User: A tyrosine on one strand of my target, a DUF3577 domain-containing protein from Gammaproteobacteria, lies against two methionines of an 87-residue minibinder.

Target: MNPTFDETTYFDLHITGLGYLNRIREVKLKKGESFLACDIAALNGPTDCAEYRRFDVRVTGEDAQVLVRRCARAVELDRKVLVGFRLGDPWVDTFTYSKGINQGQLGVSFKARLLLLNWIKIDGVLVHKREPSNQDSLKSEATTQPVNAAPPSPEEDFAF

Starting binder: GPRSRRLRRYYREFPGYSPEEVRLMFRMMTAPYTANERIVIRAQRRAERRPDRDDDDVRDAYLQLLDALEAGASEAELRALVRELLN

A model of the two together, with the target as the first chain:
């Protein structure tokens, strides 16, 4: 018997990498609900010719939501927030530009769910590093523990 | 010096990356935004804060501004585009 009634399982279609976190916002749904969203400009390509691959993500991981909100002040102060991330369930959203230099052209937005943040650096300073769980290492047996301390209390409303 | 110490922290905190990759990431993390980057970022933030904002309009404007920035638009061109899209 499955005791949860709101359980959704996803296939493991994941994107992992590092990128800059910006545009933290609440997106309102028509029925008054909202979700946390942000942009991740992921580093893509050869390291001597890197480019950005931009994702507009819904922050679905509970720990990730706390961490993204803690980054909001740094982002508002024009500080650079670099994160190690795992995205899931990617898709492409298309639209037509209604005005401006691209009016009438097809626009593309890469979308995904932000599942977790492995680490966070703000202006070069490490402020968070995730401790690996047994779920991340199921086939590896032993738990690998990072040397970093656990994140600050997740129930407190504070910024990094 | 302090810069050398911060770079050595980067090496320890990015296992699996080459020294060239770490140096690139450090330069990108610590470089100030250019004037043109600030125009785009601050325009987007002002638009997101408006209580009457249309999320699709802000997204569309932001993506067009990013395209222009990446294409090498001048400061004057970026400011004109901000006025057109977010006015």
């Amino acid at each position: 018997m499955n005791p949860t009634f709101d359980e959704t399982t996803y296939f493991d279609l994941h994107i992992t990498g590092l990128g800059y976190l910006n545009r933290i916002r609440e997106v309102k749904l028509k029925k008054g609900e909202s979700f946390l969203a942000c942009d991740i400009a992921a580093l893509n390509g050869p390291t001597d010719c890197a480019e950005y691959r931009r994702f507009d993500v819904r922050v679905t991981g509970e720990d990730a939501q706390v961490l993204v909100r803690r980054c909001a002040r740094a982002v508002e102060l024009d500080r650079k927030v670099l994160v190690g991330f795992r995205l899931g369930d990617p898709w492409v959203d298309t639209f037509t530009y209604s005005k401006g230099i691209n009016q009438g052209q097809l626009g593309v937005s890469f979308k995904a769910r932000l599942l977790l943040l492995n680490w966070i650096k703000i202006d070069g300073v490490l402020v968070h590093k995730r401790e690996p769980s047994n779920q991340d290492s199921l086939k590896s047996e032993a738990t690998t523990q990072p040397v970093n301390a656990a994140p600050p209390s997740p129930e407190e409303d504070f910024a990094f | 010096g302090p810069r050398s110490r911060r770079l050595r922290r980067y090496y320890r905190e990015f296992p699996g990356y080459s020294p060239e990759e770490v140096r690139l990431m450090f330069r990108m993390m610590t470089a100030p935004y250019t004037a043109n980057e600030r125009i785009v970022i601050r325009a987007q933030r002002r638009a997101e804060r408006r209580p009457d904002r249309d999320d699709d309009d802000v997204r569309d404007a932001y993506l067009q501004l990013l395209d222009a920035l990446e294409a090498g638009a001048s400061e004057a061109e970026l400011r004109a585009l901000v006025r057109e899209l977010l006015n």

How do they fit together?

Advisor: All structures and binding effects here are predicted, not measured. Binder helix 2 covers that tyrosine, target Tyr20, while helix 4 runs past target Arg54, Phe95 and Tyr97.

User: What does the binder replacement p.Leu63Tyr do?

Advisor: Leu63, in helix 4, rests on target Phe95. Predicted affinity increases, making this variant the current lead. Tyrosine keeps that contact, reaches target Tyr97 and hydrogen-bonds to Ser109, so both its ring and hydroxyl probably contribute.

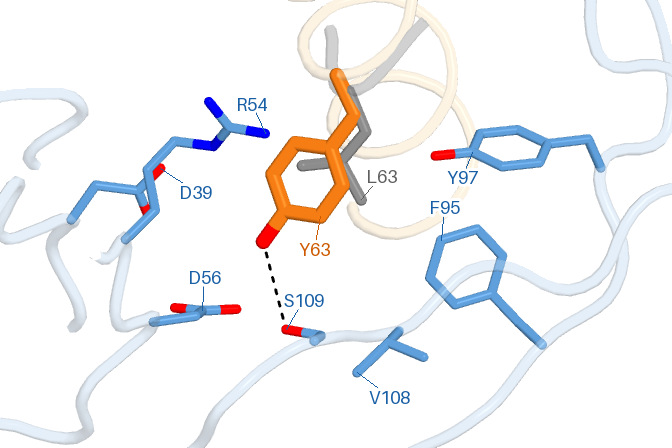
The p.Leu63Tyr site, with the old side chain gray, the new one orange, and target residues including Phe95, Tyr97 and Ser109 blue. These views use one predicted model apiece and draw its polar contacts as dashes; a bond that most other predictions lack is treated as absent in the text.

User: What about p.Glu13Ile + p.Gln44Tyr + p.Tyr63His?

Advisor: Glu13 in helix 1 pairs with target Lys121, Gln44 in helix 3 touches target Arg23, and Tyr63 sits as just described. This is a far poorer predicted binder. No reliable bound arrangement emerges, so the cause is unclear.

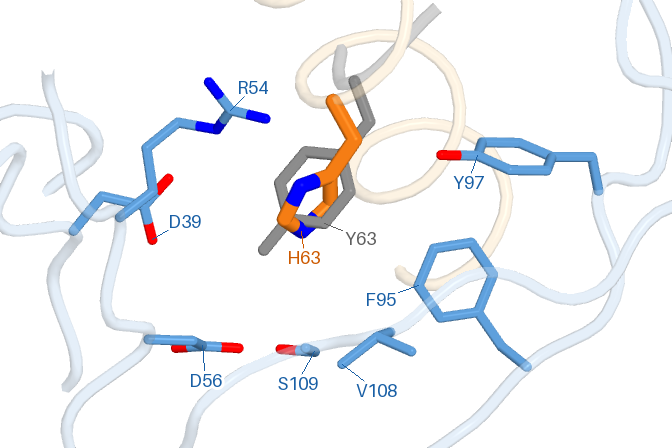
The p.Tyr63His site with target Phe95, Tyr97 and Ser109.

User: And p.Gln44Met + p.Arg59Lys?

Advisor: Gln44 touches target Arg23, while Arg59 in helix 4 lies on target Phe95, near Lys111. Predicted affinity decreases sharply. The binder cannot be placed with confidence, and neither replacement can be blamed individually.

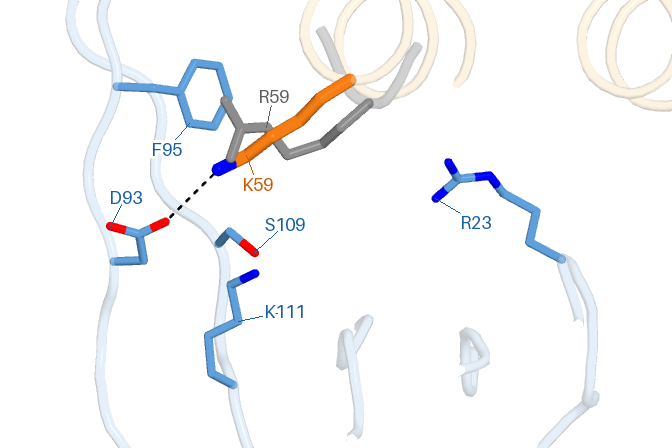
The p.Arg59Lys site with target Phe95 and Lys111.

User: How does p.Tyr10Leu fare?

Advisor: Tyr10, in helix 1, leans on target Lys121. The replacement is predicted to be harmless, with no clear gain, so tyrosine stays. Leucine makes the same contact, suggesting that it needs no aromatic ring.

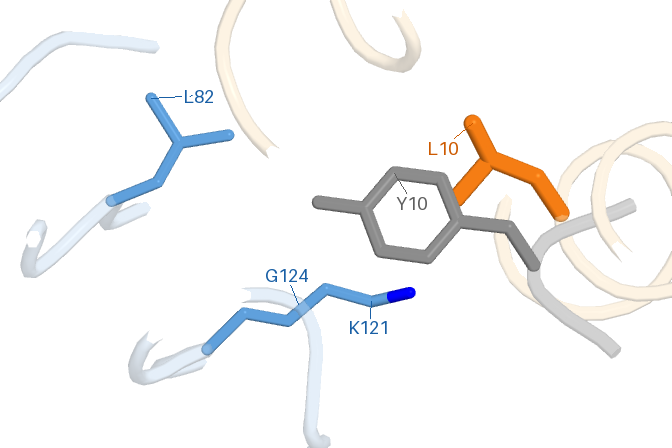
The p.Tyr10Leu site with target Lys121 and Gly124.

User: What happens with p.Met25Ile + p.Tyr62Met?

Advisor: Met25 in helix 2 meets target Leu18 and Leu82, and Tyr62 in helix 4 meets target Arg23. This is a far better predicted binder and becomes the current lead. Ile25 keeps both leucines, Met62 has no stable partner, and binder Ile41 gains target Asp78. A stiffer, branched side chain may suit the leucine patch, though the pair alone cannot establish that.

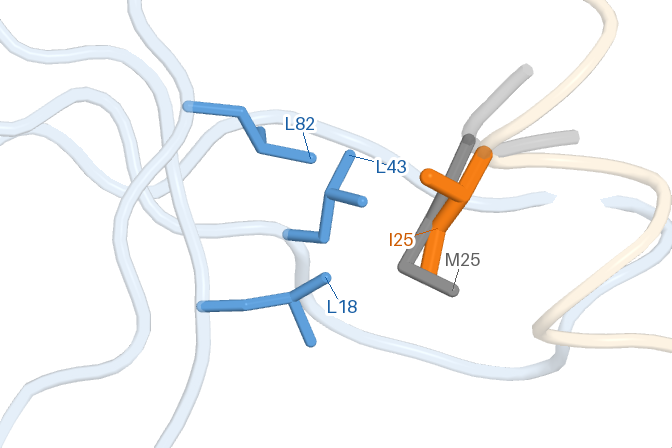
The p.Met25Ile site with target Leu18, Leu43 and Leu82.

User: And the reversal p.Met62Tyr alone?

Advisor: Met62 has no lasting hold on the target. The reversal is predicted to impair binding, so methionine stays. Tyrosine regains target Arg23, but the binder loses hydrogen bonds to target Asn22 and Gly100. Methionine may therefore help indirectly in this setting, through how the helices settle.

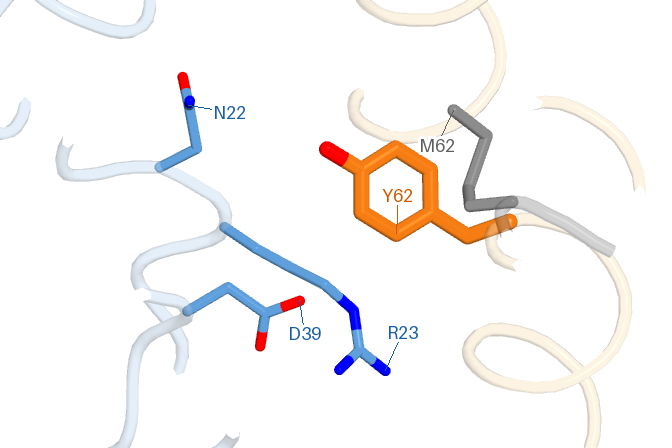
The p.Met62Tyr site with target Asn22, Arg23 and Asp39.

User: What does p.Glu20Ala do?

Advisor: Glu20, in helix 2, touches Thr47 on a target loop. The replacement is predicted to be helpful and joins the current lead. Alanine touches the same residue, so contacts do not explain the gain; its preference for helices might.

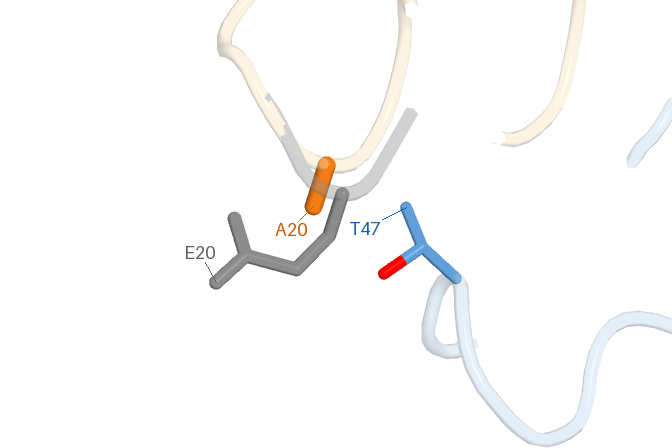
The p.Glu20Ala site with target Thr47.

User: How about p.Met62Tyr + p.Leu66Glu?

Advisor: Met62 still lacks a partner, and Leu66, one turn along, lies against target Arg54. Predicted affinity increases, and both replacements are kept. Tyr62 meets target Asn22 and Arg23, while Glu66 forms a salt bridge with target Arg54 despite the nearby negative Asp39. Since tyrosine alone was unfavorable, the gain points to glutamate, probably through that charge pairing.

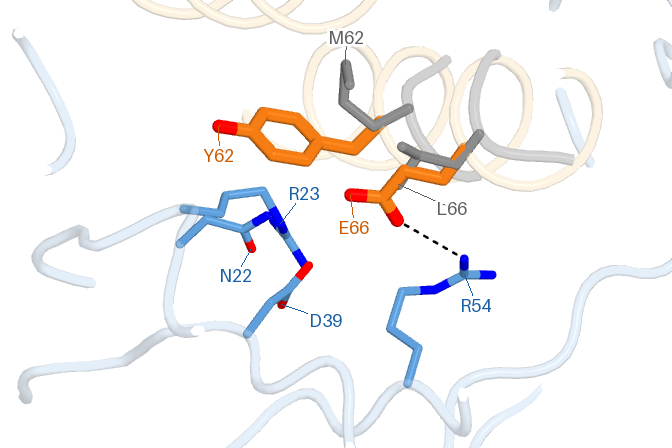
The p.Met62Tyr + p.Leu66Glu sites with target Asn22, Arg23, Asp39 and Arg54.

User: And p.Glu13Tyr?

Advisor: Glu13 forms a salt bridge with target Lys121, touches Leu126 and bonds through its backbone to Lys129. The variant is a poorer predicted binder. Tyrosine still contacts target Leu126 and Lys129 but cannot supply the salt bridge, which is the likely cost.

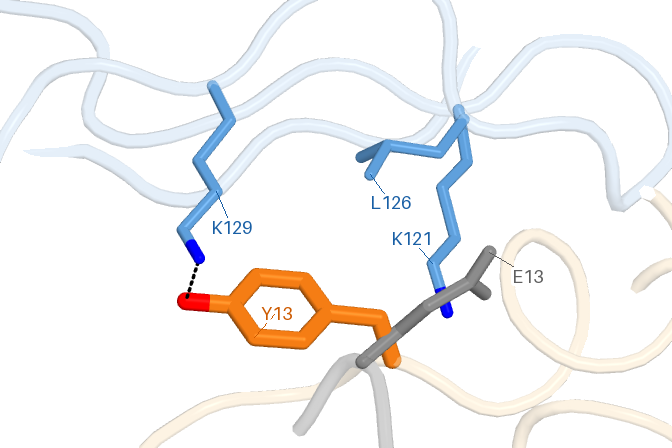
The p.Glu13Tyr site with target Lys121, Leu126 and Lys129.

User: What about p.Glu13Lys + p.Arg59Ala + p.Tyr62Phe?

Advisor: Glu13 pairs with target Lys121, Arg59 touches target Arg23 and Phe95, and Tyr62 meets target Asn22 and Arg23. The combination is predicted to be very harmful. There is no dependable bound structure to inspect, though charge repulsion at position 13 and lost packing at 59 are plausible contributors.

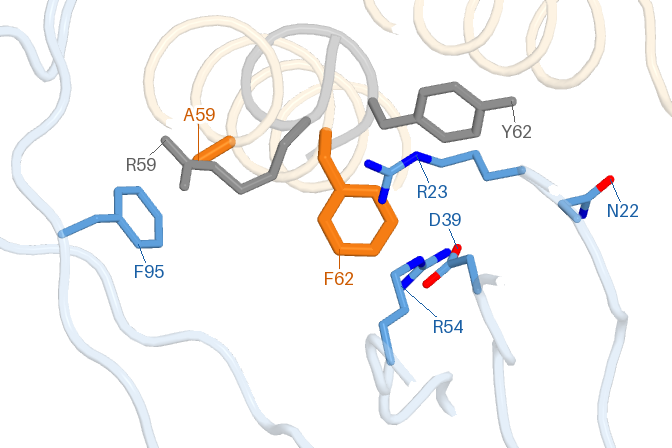
The p.Arg59Ala + p.Tyr62Phe sites with target Asn22, Arg23 and Phe95.

User: How does p.Glu21Gln fare?

Advisor: Glu21, in helix 2, rests on target Thr47. Predicted affinity is essentially unchanged, and the current lead stands. The similarly shaped glutamine keeps that contact, so the charge seems dispensable.

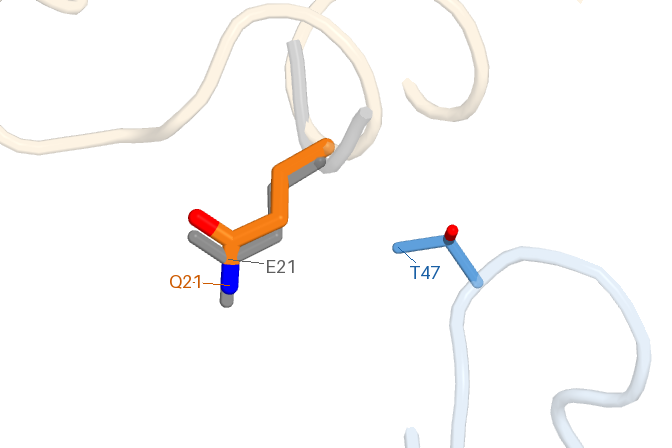
The p.Glu21Gln site with target Thr47.

User: And p.Glu84Asp?

Advisor: Glu84, in helix 5, touches target Gly100. The replacement is predicted to be neutral and is not kept. The shorter aspartate only grazes the target loop from Lys99 to Ile101, suggesting that this contact contributes little.

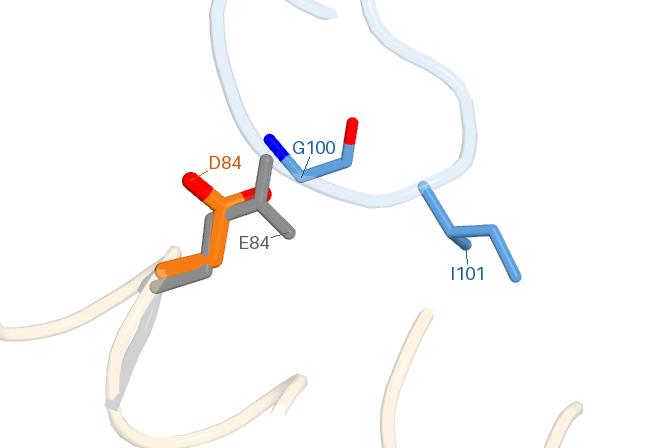
The p.Glu84Asp site with target Gly100 and Ile101.

User: What happens with p.Glu21Gln + p.Ala35Pro?

Advisor: Glu21 touches target Thr47, while Ala35 in helix 3 has no consistent target partner. Predicted binding stays about level, and neither is adopted. Gln21 retains its contact and Pro35 adds none. Proline often disrupts helices but may be tolerated this near the start of one.

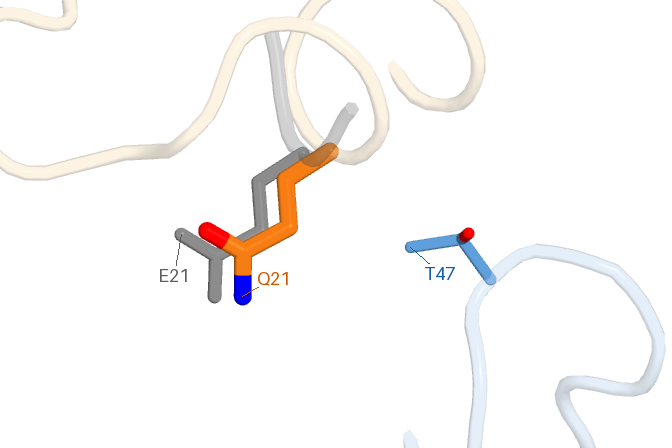
The p.Glu21Gln replacement beside target Thr47.

User: How about p.Phe14Tyr + p.Gln64Asn?

Advisor: Phe14, in a binder loop, lies on target Trp119 and Lys121. Gln64, in helix 4, rests on target Tyr97 and hydrogen-bonds to the backbone of Lys99, Ile101 and Asn102. Predicted affinity decreases greatly. Tyr14 bonds to target Lys121 but leaves Trp119, and Asn64 loses the bond to target Ile101. The added hydroxyl, the shorter amide or both could be responsible.

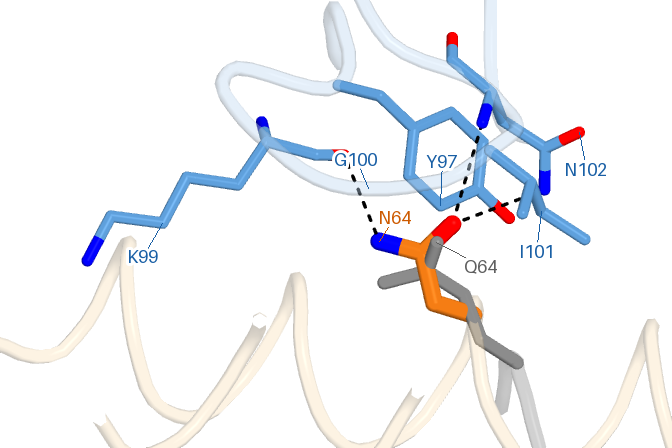
The p.Gln64Asn site with target Tyr97, Lys99, Ile101 and Asn102.

User: What does p.Met28Phe do?

Advisor: Met28, in helix 2, nestles against target Tyr20 and Leu43, its backbone bonding to Tyr20 and Lys80. The replacement is predicted to impair binding. Phenylalanine keeps the packing but loses the bond to target Tyr20, perhaps because a rigid ring fits less readily than a flexible chain.

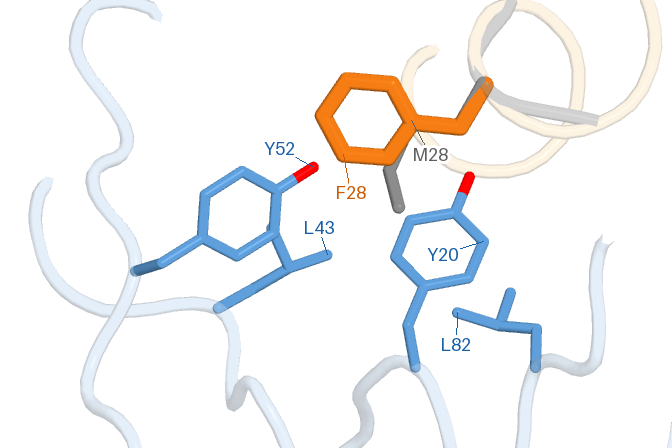
The p.Met28Phe site with target Tyr20, Leu43 and Tyr52.

User: And p.Tyr17Ile + p.Tyr63Glu?

Advisor: Tyr17, in a binder loop, touches and hydrogen-bonds to target Trp119. Tyr63 now contacts target Arg54, Phe95, Tyr97 and Ser109. This is a much poorer predicted binder. Ile17 loses steady contact, and Glu63 pairs with target Arg54 but gives up Phe95 and Ser109. The new salt bridge apparently cannot offset the combined losses.

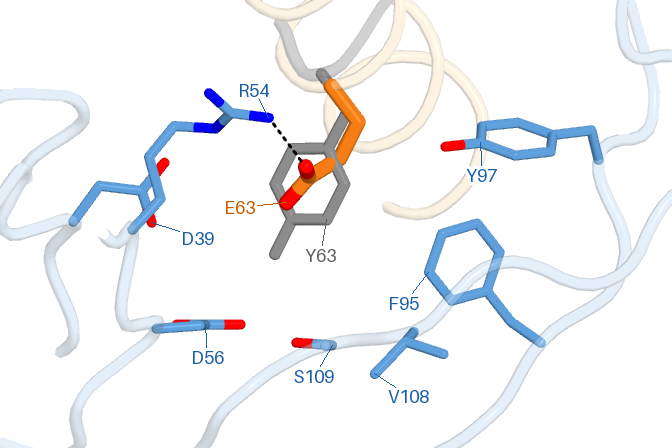
The p.Tyr63Glu site with target Arg54, Phe95, Tyr97 and Ser109.

User: What about p.Tyr10Trp + p.Phe14Leu + p.Ile41Val?

Advisor: Tyr10 touches target Lys121, Phe14 meets target Trp119 and Lys121, and Ile41 in helix 3 meets target Asp78. Together they are predicted to improve binding, and the variant becomes the current lead. All those contacts persist, Trp10 adds target Gly124, and binder Met28 reaches target Tyr52. The broader tryptophan ring may help, but no variant isolates it.

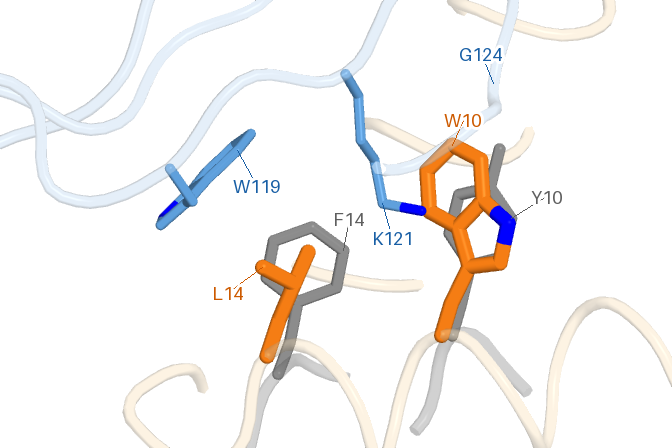
The p.Tyr10Trp + p.Phe14Leu sites with target Trp119, Lys121 and Gly124.

User: Which design comes out best overall?

Advisor: That last variant, a far better predicted binder than the start. It carries p.Tyr10Trp + p.Phe14Leu + p.Glu20Ala + p.Met25Ile + p.Ile41Val + p.Leu63Tyr + p.Leu66Glu.

Final binder: GPRSRRLRRWYRELPGYSPAEVRLIFRMMTAPYTANERIVVRAQRRAERRPDRDDDDVRDAYYQLEDALEAGASEAELRALVRELLN

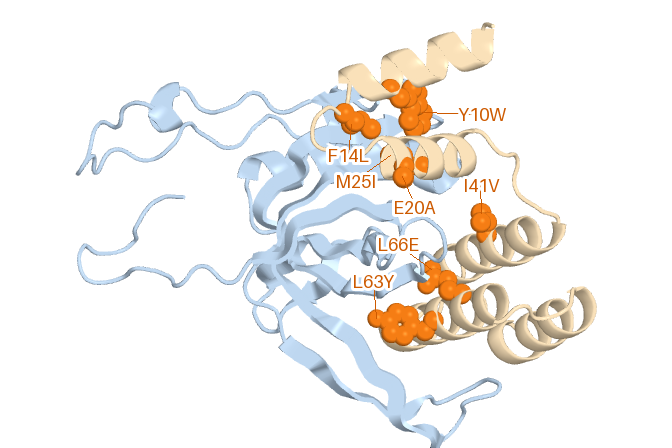
The final complex, with the target pale blue, the binder pale orange and side chains that differ from the start as orange spheres.

User: What does this target want from a binder?

Advisor: On binder helix 4, the predictions favor tyrosine at 63, spanning target Phe95 and Tyr97 while bonding to Ser109, and glutamate at 66, facing target Arg54. Binder Tyr62 works alongside Glu66, although methionine is preferred there alongside Leu66. Binder Arg59 and Gln64 look worth keeping, with the caveat that they changed only in combinations.

On helix 2, they favor a small alanine at 20, flexible methionine at 28 and an aliphatic side chain at 25 against the target's leucines. Earlier in the binder, they favor an acid at 13 for target Lys121, with hydrophobic residues at 10 and 14 and tyrosine at 17 around target Lys121 and Trp119. Binder positions 21, 35 and 84 tolerate the replacements tried.

The predictions argue against removing the negative charge at 13 or putting phenylalanine at 28 and, less certainly, against shortening the amide at 64 or giving up the tyrosines at 17 and 63.